Substitutions in a nanobody against a response regulator domain

The target is a response regulatory domain-containing protein from Alphaproteobacteria, and the sequence used may be just one domain of it. The modelled site spans two helical stretches, the loops beside them and a little of one strand, mixing hydrophobic side chains, exposed backbone and charged groups.

Target sequence: MTSSESPDLSNEDAPKAGPTPIADPLIGARVLIVEDDPFIALALEETLLDFGMLIVGVGRSISQAKILAQNAIFDIAVLDVNLGHETIDSVADLVADRNLPFVFTTGHGRAGLPEAHRDRAIVEKPFYVEEILRTLREELIKVS

Starting nanobody: EVQLVESGGGLVQAGGSLRLSCVASGITFDLDNMAWYRQPPGNERDWVATINERFILAADSVKGRFTVSRDNAKNTLYLQMNSLEPEDTATYYCWDTDKNIWGQGTLVTVSS

Computed backbone of the complex, before any changes:
Amino acid sequence: MTSSESPDLSNEDAPKAGPTPIADPLIGARVLIVEDDPFIALALEETLLDFGMLIVGVGRSISQAKILAQNAIFDIAVLDVNLGHETIDSVADLVADRNLPFVFTTGHGRAGLPEAHRDRAIVEKPFYVEEILRTLREELIKVS
Amino acid sequence: EVQLVESGGGLVQAGGSLRLSCVASGITFDLDNMAWYRQPPGNERDWVATINERFILAADSVKGRFTVSRDNAKNTLYLQMNSLEPEDTATYYCWDTDKNIWGQGTLVTVSS
């Protein structure tokens, strides 16, 4: 008996009386990560991979992040506000100009965000798994 | 001069296999973040796979059929393509994302 075998799957494979079963928008979504701290980057990578995202690139500096933001093919970006000597503004502008969603990771709340992007979604560091996943799902749903 | 050169493209029947090579000259890859991209005729460029020091990931459309590897002694990145489909027809490019260097591309044509 494997009740997790979900014997009802065949009965739910088509039209439903209620809402259509929602596929997790994270699964298969292509993410660009911009983060220079190797421990935070590793934690993000492991978490997002565990939940079915595809990491298309990781930028560790503003110059790498600009290259990726301009040239990589992705569905959503995670942008660390504090990245080296330069501000994240130029990277956020590049992603916004492509009409692609992004979230900021920050250690200092909304006050550290670029002014042009002050209303974007944030994830506080140290990040909690549920918070980053919820925020990414919300942003992906908004643009779908 | 610093450059990446792809090779190994060609004409192959559906179900066939090809191995693409991307050889660096003037630099070494080391542990650089590298990617394979492709551009189907008349279409936009598309992501195929990424390799860095922590992981290798491929797009869902090629997962299980394409394998990325690198040989640092030969300064070469590989893309092994199995079970090729006509939809895989494209020019394939390697990209060193750390140094922002693209290869010139190699054409793969998969006939039905």

Numbering runs sequentially along each chain and follows no antibody scheme. All structures here are predicted, and each verdict on binding is computed from them rather than measured.

In the starting model, the binder's CDR2 lies against target E45, L49 and the L54 to V56 segment, while CDR3 meets the target surface from Q64 to A72. The binder's framework also takes part, notably through Y37 against target I73 and through D46 and W47 against target R30. Each trial alters the best design so far, called the parent, and is compared with it.

Trial 1. T97I replaces a CDR3 threonine that rests against target L68. Predicted binding is weaker. The variant cannot be placed reliably on the target, so its contacts are unknown. Isoleucine keeps the branched shape of threonine but trades the hydroxyl for a larger nonpolar group, and either the lost polarity or the added bulk could be responsible.

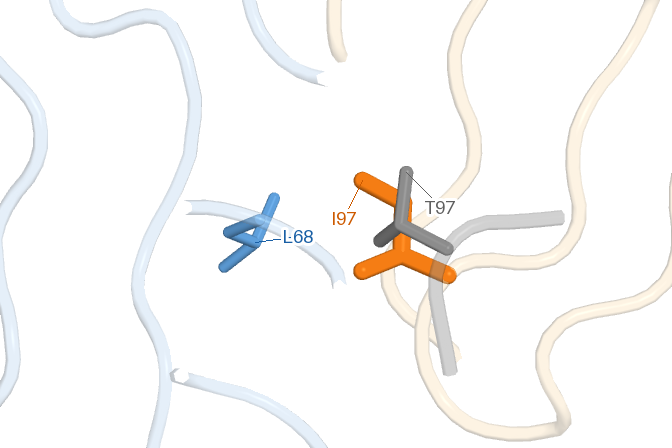
T97I beside target L68, with the old side chain in gray, the new one in orange and the target in blue. Only one of the repeated predictions is pictured each time, with dashes for its possible hydrogen bonds; the discussion ignores those that don't recur across predictions.

Trial 2. Binder T50, in CDR2, hydrogen bonds to the backbone of target V56, and T50M puts methionine there. The substitution is predicted to impair binding. No dependable model of the complex emerges. Methionine has no hydroxyl to make that bond, and its length may be awkward so near the target's main chain.

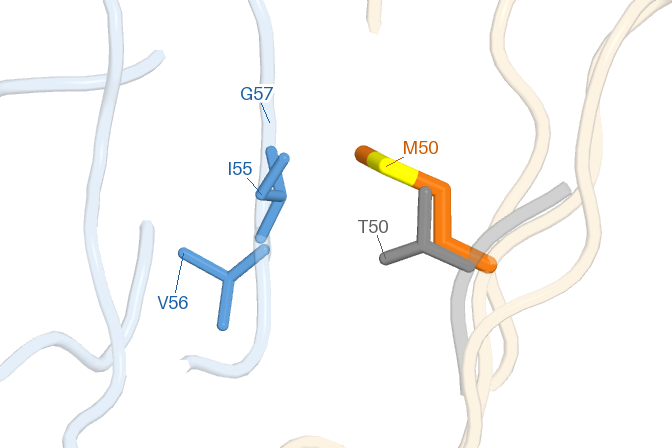
T50M, overlaid on the parent's pose, with target I55, V56 and G57.

Trial 3. W95F shrinks the CDR3 tryptophan that lies across target I67, L68, N71 and A72. The calculation disfavors it and leaves the bound position uncertain. Phenylalanine is still aromatic, but a single ring probably cannot cover as much of this patch as the fused rings of tryptophan.

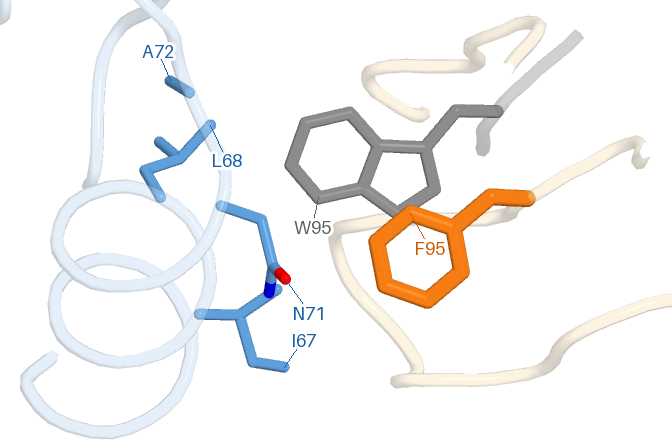
W95F with target I67, L68, N71 and A72.

Trial 4. W95Q exchanges the same tryptophan, facing target I67, L68, N71 and A72, for a flexible amide. The result is a predicted loss, with no trustworthy pose to inspect. Glutamine can donate a hydrogen bond, as tryptophan can, but it shares with phenylalanine the lack of an equally broad nonpolar face. That breadth seems to be what the patch suits.

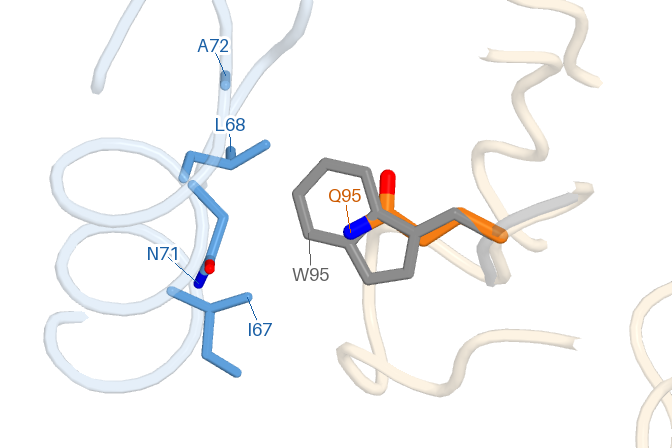
W95Q, overlaid on the parent's pose, with target I67, L68, N71 and A72.

Trial 5. N33D alters a CDR1 asparagine that only grazes target V58 and R60. Predicted binding is stronger, and the variant becomes the parent. Binder D33 now forms a salt bridge with target R60. Aspartate has nearly the shape of asparagine, so the likely benefit is a complementary charge added without any need for more room.

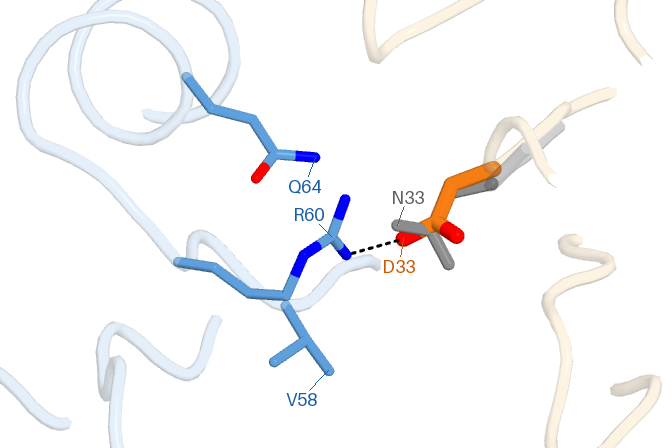
N33D with target V58, R60 and Q64.

Trial 6. T97I is now made in the parent carrying D33, where binder T97 still leans on target L68. It is disfavored by the calculation. This time the complex can be read, and I97 also sits against L68. Since that contact survives, the cost may lie in the missing hydroxyl or a less comfortable fit. A nearby leucine does not guarantee that a more hydrophobic residue will help.

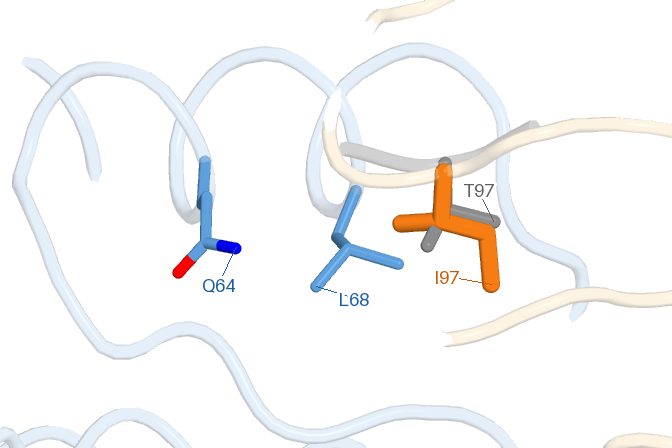
T97I with target Q64 and L68.

Trial 7. E53G removes the side chain of a CDR2 glutamate that has no consistent contact with the target. Predicted binding is much weaker, and the variant finds no well-defined placement. Direct contacts do not explain this. Glycine gives the backbone extra freedom and might loosen the loop that presents binder R54 and F55, although the lost charge could also matter.

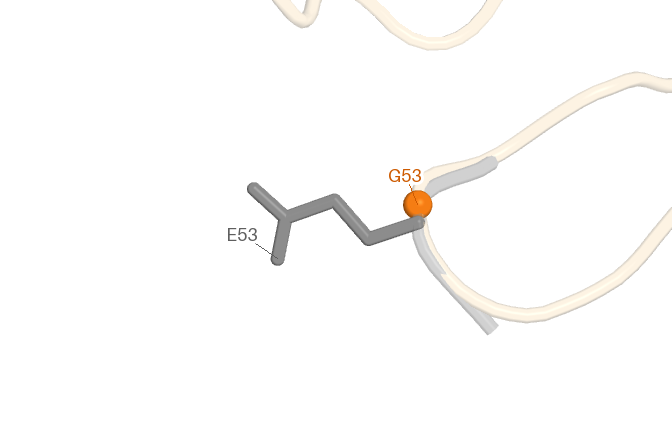
E53G, with no target residue near enough to be drawn.

Trial 8. T50Y installs tyrosine where the binder's threonine touches target V56 and hydrogen bonds to its backbone. A large predicted loss follows, and the new contacts cannot be assigned. Tyrosine does have a hydroxyl, but at the far end of a rigid ring, so it probably overshoots the backbone group that threonine reaches and crowds the interface.

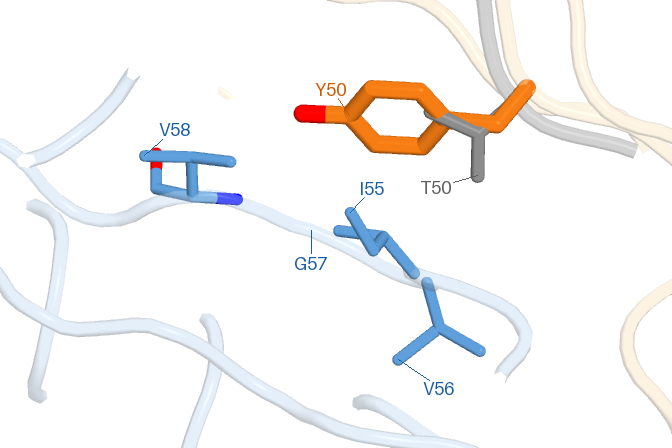
T50Y, overlaid on the parent's pose, with target I55, V56, G57 and V58.

Trial 9. T97S takes the methyl group off the binder threonine lying against target L68. This is predicted to impair binding severely, and the pose is unresolved. Serine retains the hydroxyl, so the methyl probably supplies packing or holds the side chain in position. Taken with isoleucine, the result suggests that this spot suits threonine's particular combination of small size, branching and polarity.

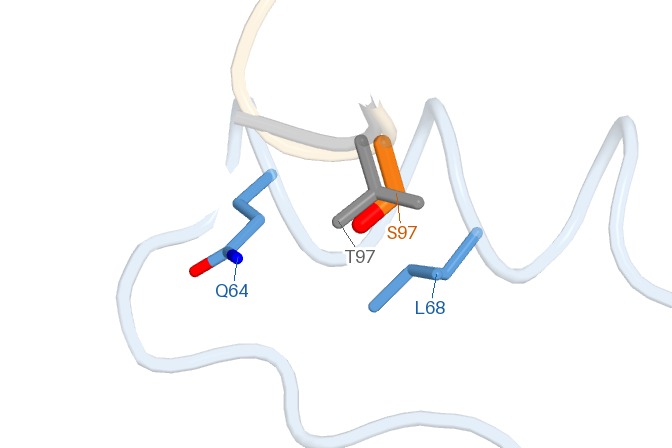
T97S with target Q64 and L68.

Trial 10. Binder R54, in CDR2, forms a salt bridge with target E45, and R54M swaps it for a long, uncharged side chain. The calculation strongly disfavors the swap and gives no reliable arrangement of the two proteins. Methionine offers some of arginine's reach but cannot pair with a carboxylate, which is a plausible source of the loss.

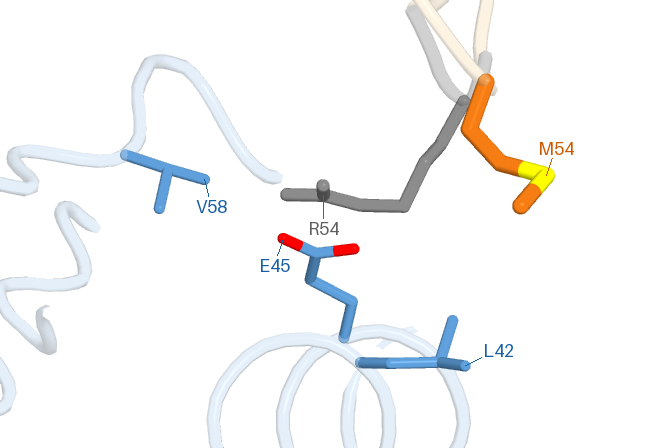
R54M, overlaid on the parent's pose, with target L42, E45 and V58.

Trial 11. D98L puts leucine in place of a CDR3 aspartate that makes a salt bridge with target R60 and a hydrogen bond with target Q64. It is predicted to improve binding, and L98 joins D33 in the parent. The leucine lies against Q64, while binder R54 now comes close to the like charge of target R60. The gain despite these apparent costs may reflect the price of stripping water from an aspartate. With binder D33 already available to pair with R60, nonpolar packing could be worth more here than a second acid.

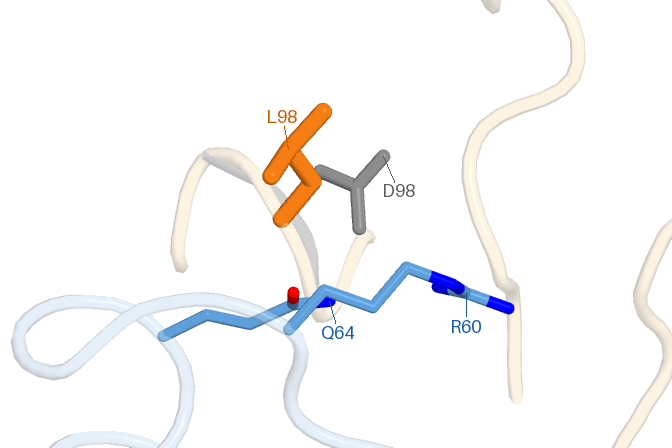
D98L with target R60 and Q64.

Trial 12. A58L enlarges a CDR2 alanine that just brushes target L54. Predicted binding becomes far weaker. The new leucine makes only the same marginal contact, so its extra bulk buys no real packing. The contacts leave the size of the loss unexplained, though a larger side chain might disturb neighboring binder residues.

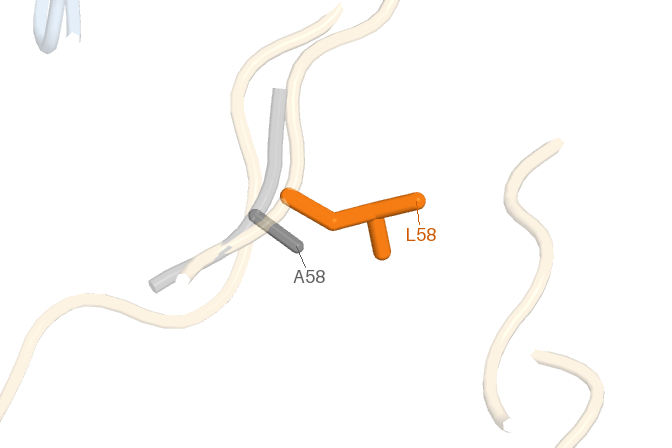
A58L, with no target residue within drawing distance.

Trial 13. R54K substitutes lysine for the binder arginine that pairs with target E45 and sits near target R60. The predicted loss is large, and no bound geometry can be trusted. Lysine preserves the positive charge, so charge alone appears insufficient. Arginine reaches farther and ends in a flat group able to donate several hydrogen bonds, features that both lysine and methionine lack.

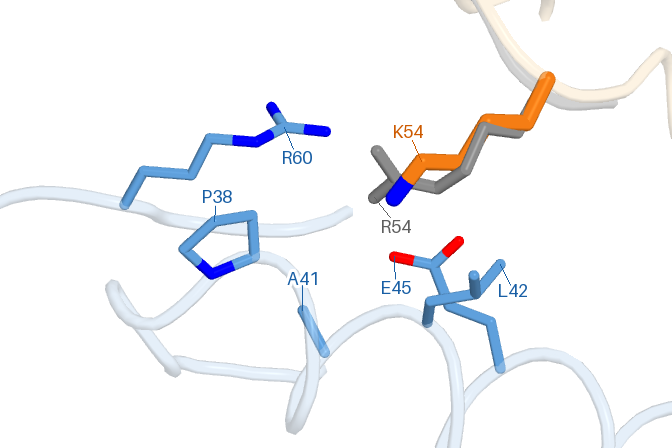
R54K with target P38, A41, L42, E45 and R60.

Trial 14. R54Y replaces that arginine, still bridged to target E45 and close to target R60, with a neutral aromatic residue. It is heavily disfavored by the calculation, which settles on no clear pose. Any relief from repulsion by R60 seems to be outweighed. Tyrosine cannot form the salt bridge, and all the replacements tried here point toward a need for both the charge and the shape of arginine.

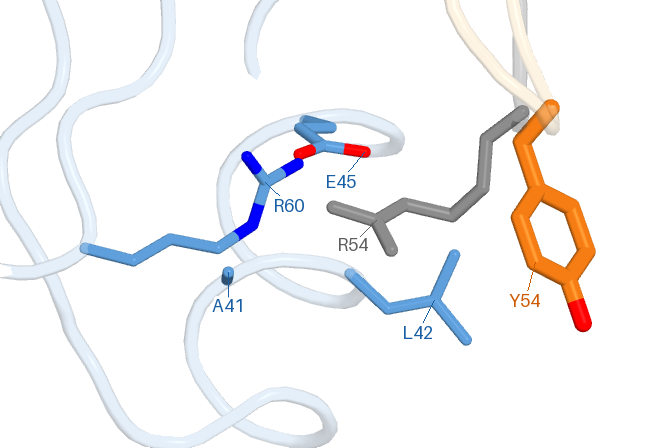
R54Y, overlaid on the parent's pose, with target A41, L42, E45 and R60.

Trial 15. K99N changes a CDR3 lysine with no persistent target contact into a shorter, neutral residue. Predicted binding is much stronger, and N99 is carried forward with D33 and L98. The asparagine itself only skims target I67, but contacts shift elsewhere. Binder D33 gains a hydrogen bond to target Q64, and binder T50 gains one to the backbone of target I55. Binder R54 settles against target L42 and is no longer close to target R60. The effect therefore looks indirect, perhaps because removing the lysine's charge or length lets the whole nanobody seat better.

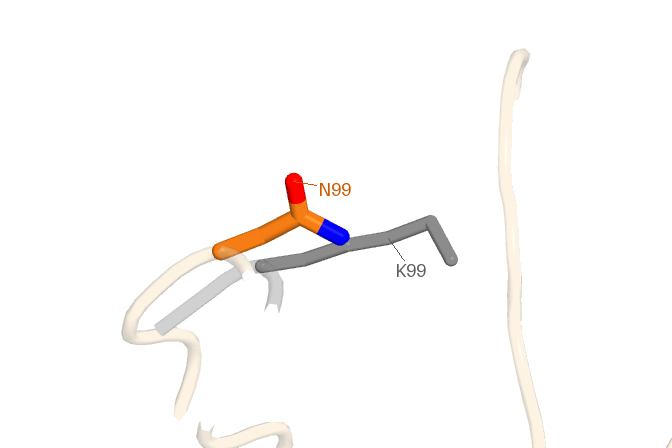
K99N, with no target residue close enough to appear.

Trial 16. T50L replaces the binder threonine that now hydrogen bonds to the backbone of target I55 and V56 and also nestles against V56. The substitution is predicted to impair binding greatly, and the variant's placement is uncertain. Leucine cannot make those bonds. Like methionine and tyrosine, it is larger than threonine and has no hydroxyl near its own backbone, which is the likely common problem.

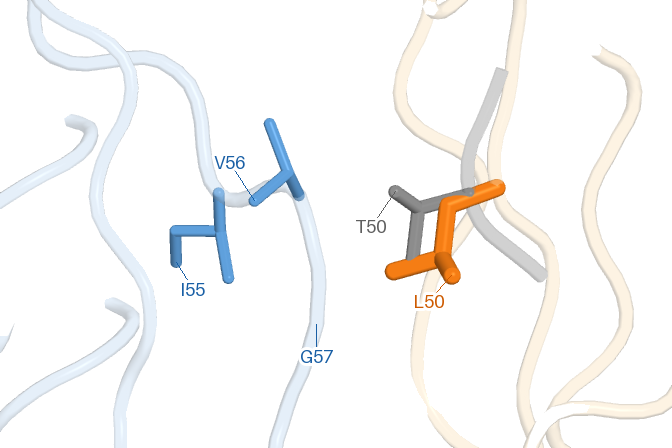
T50L, overlaid on the parent's pose, with target I55, V56 and G57.

Trial 17. N99H introduces histidine where the binder's asparagine lightly touches target I67. Predicted binding is essentially unchanged, and the parent keeps N99. Histidine has the same glancing contact. Both residues are shorter than lysine and usually uncharged, which fits the idea that the earlier gain owes more to removing lysine than to any bond made by asparagine.

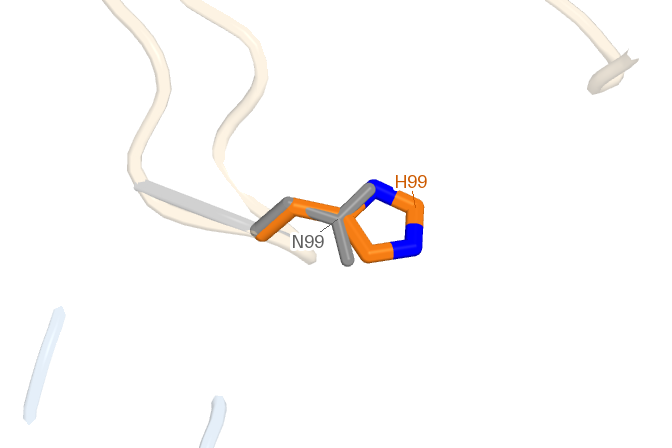
N99H, with no target residue near enough to be shown.

Trial 18. L98I moves the branch point of the binder side chain resting on target Q64. The calculation rates the two designs about equally, so L98 stays. Isoleucine lies against Q64 as well, suggesting that a nonpolar residue of this size serves without needing one exact shape.

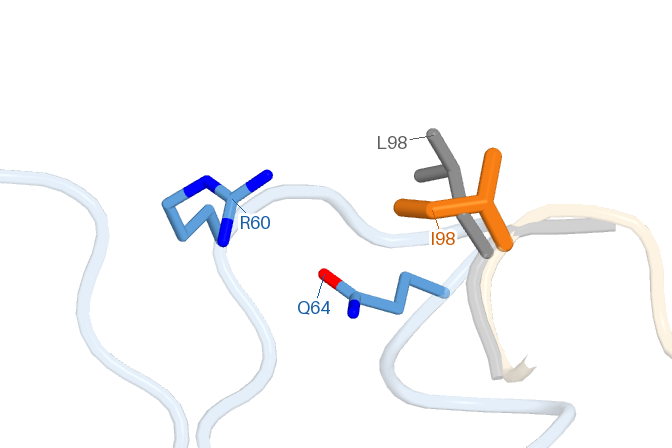
L98I with target R60 and Q64.

The best design overall is N33D+D98L+K99N. Its predicted binding is much stronger than that of the starting nanobody, and its interface is modelled with confidence.

Final nanobody: EVQLVESGGGLVQAGGSLRLSCVASGITFDLDDMAWYRQPPGNERDWVATINERFILAADSVKGRFTVSRDNAKNTLYLQMNSLEPEDTATYYCWDTLNNIWGQGTLVTVSS

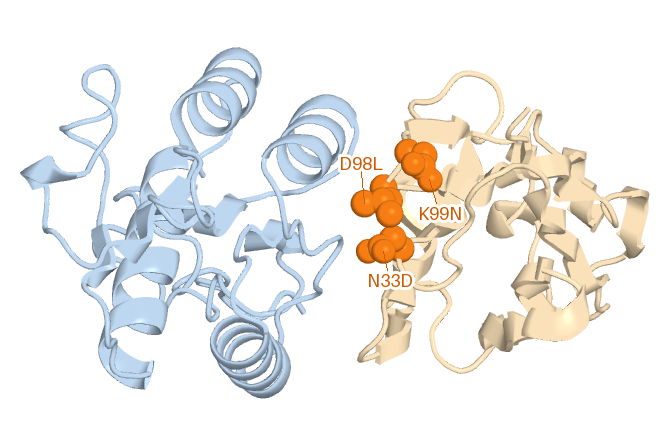
The final complex, with the target in pale blue, the binder in pale orange and the side chains of N33D+D98L+K99N as orange spheres.

For this target, the predictions favor a binder that meets specific charges with matching partners: aspartate at binder position 33 for target R60, and arginine at position 54 for target E45. Between them, they favor a compact threonine at position 50, hydrogen bonded to the backbone of target I55 and V56. In CDR3, the preferred residues are a broad tryptophan at 95 over target I67, L68, N71 and A72, and threonine at 97, which in the final model both touches target L68 and hydrogen bonds to target Q64. Leucine or isoleucine suits position 98, and asparagine or histidine suits 99.

Binder Y37, W47, F55 and L57 add modelled packing on a largely hydrophobic target surface that includes L49, L54, I55, V56 and I73, while binder D46 pairs with target R30. These binder positions are not varied, so their preferences remain untested.

The predictions argue against bulkier residues at binder positions 50 and 58, smaller ones at 95, glycine at 53, and even close relatives of R54 and T97. They also favor giving up the aspartate at 98 and the lysine at 99, so a charged residue appears useful here only when its placement suits the rest of the interface.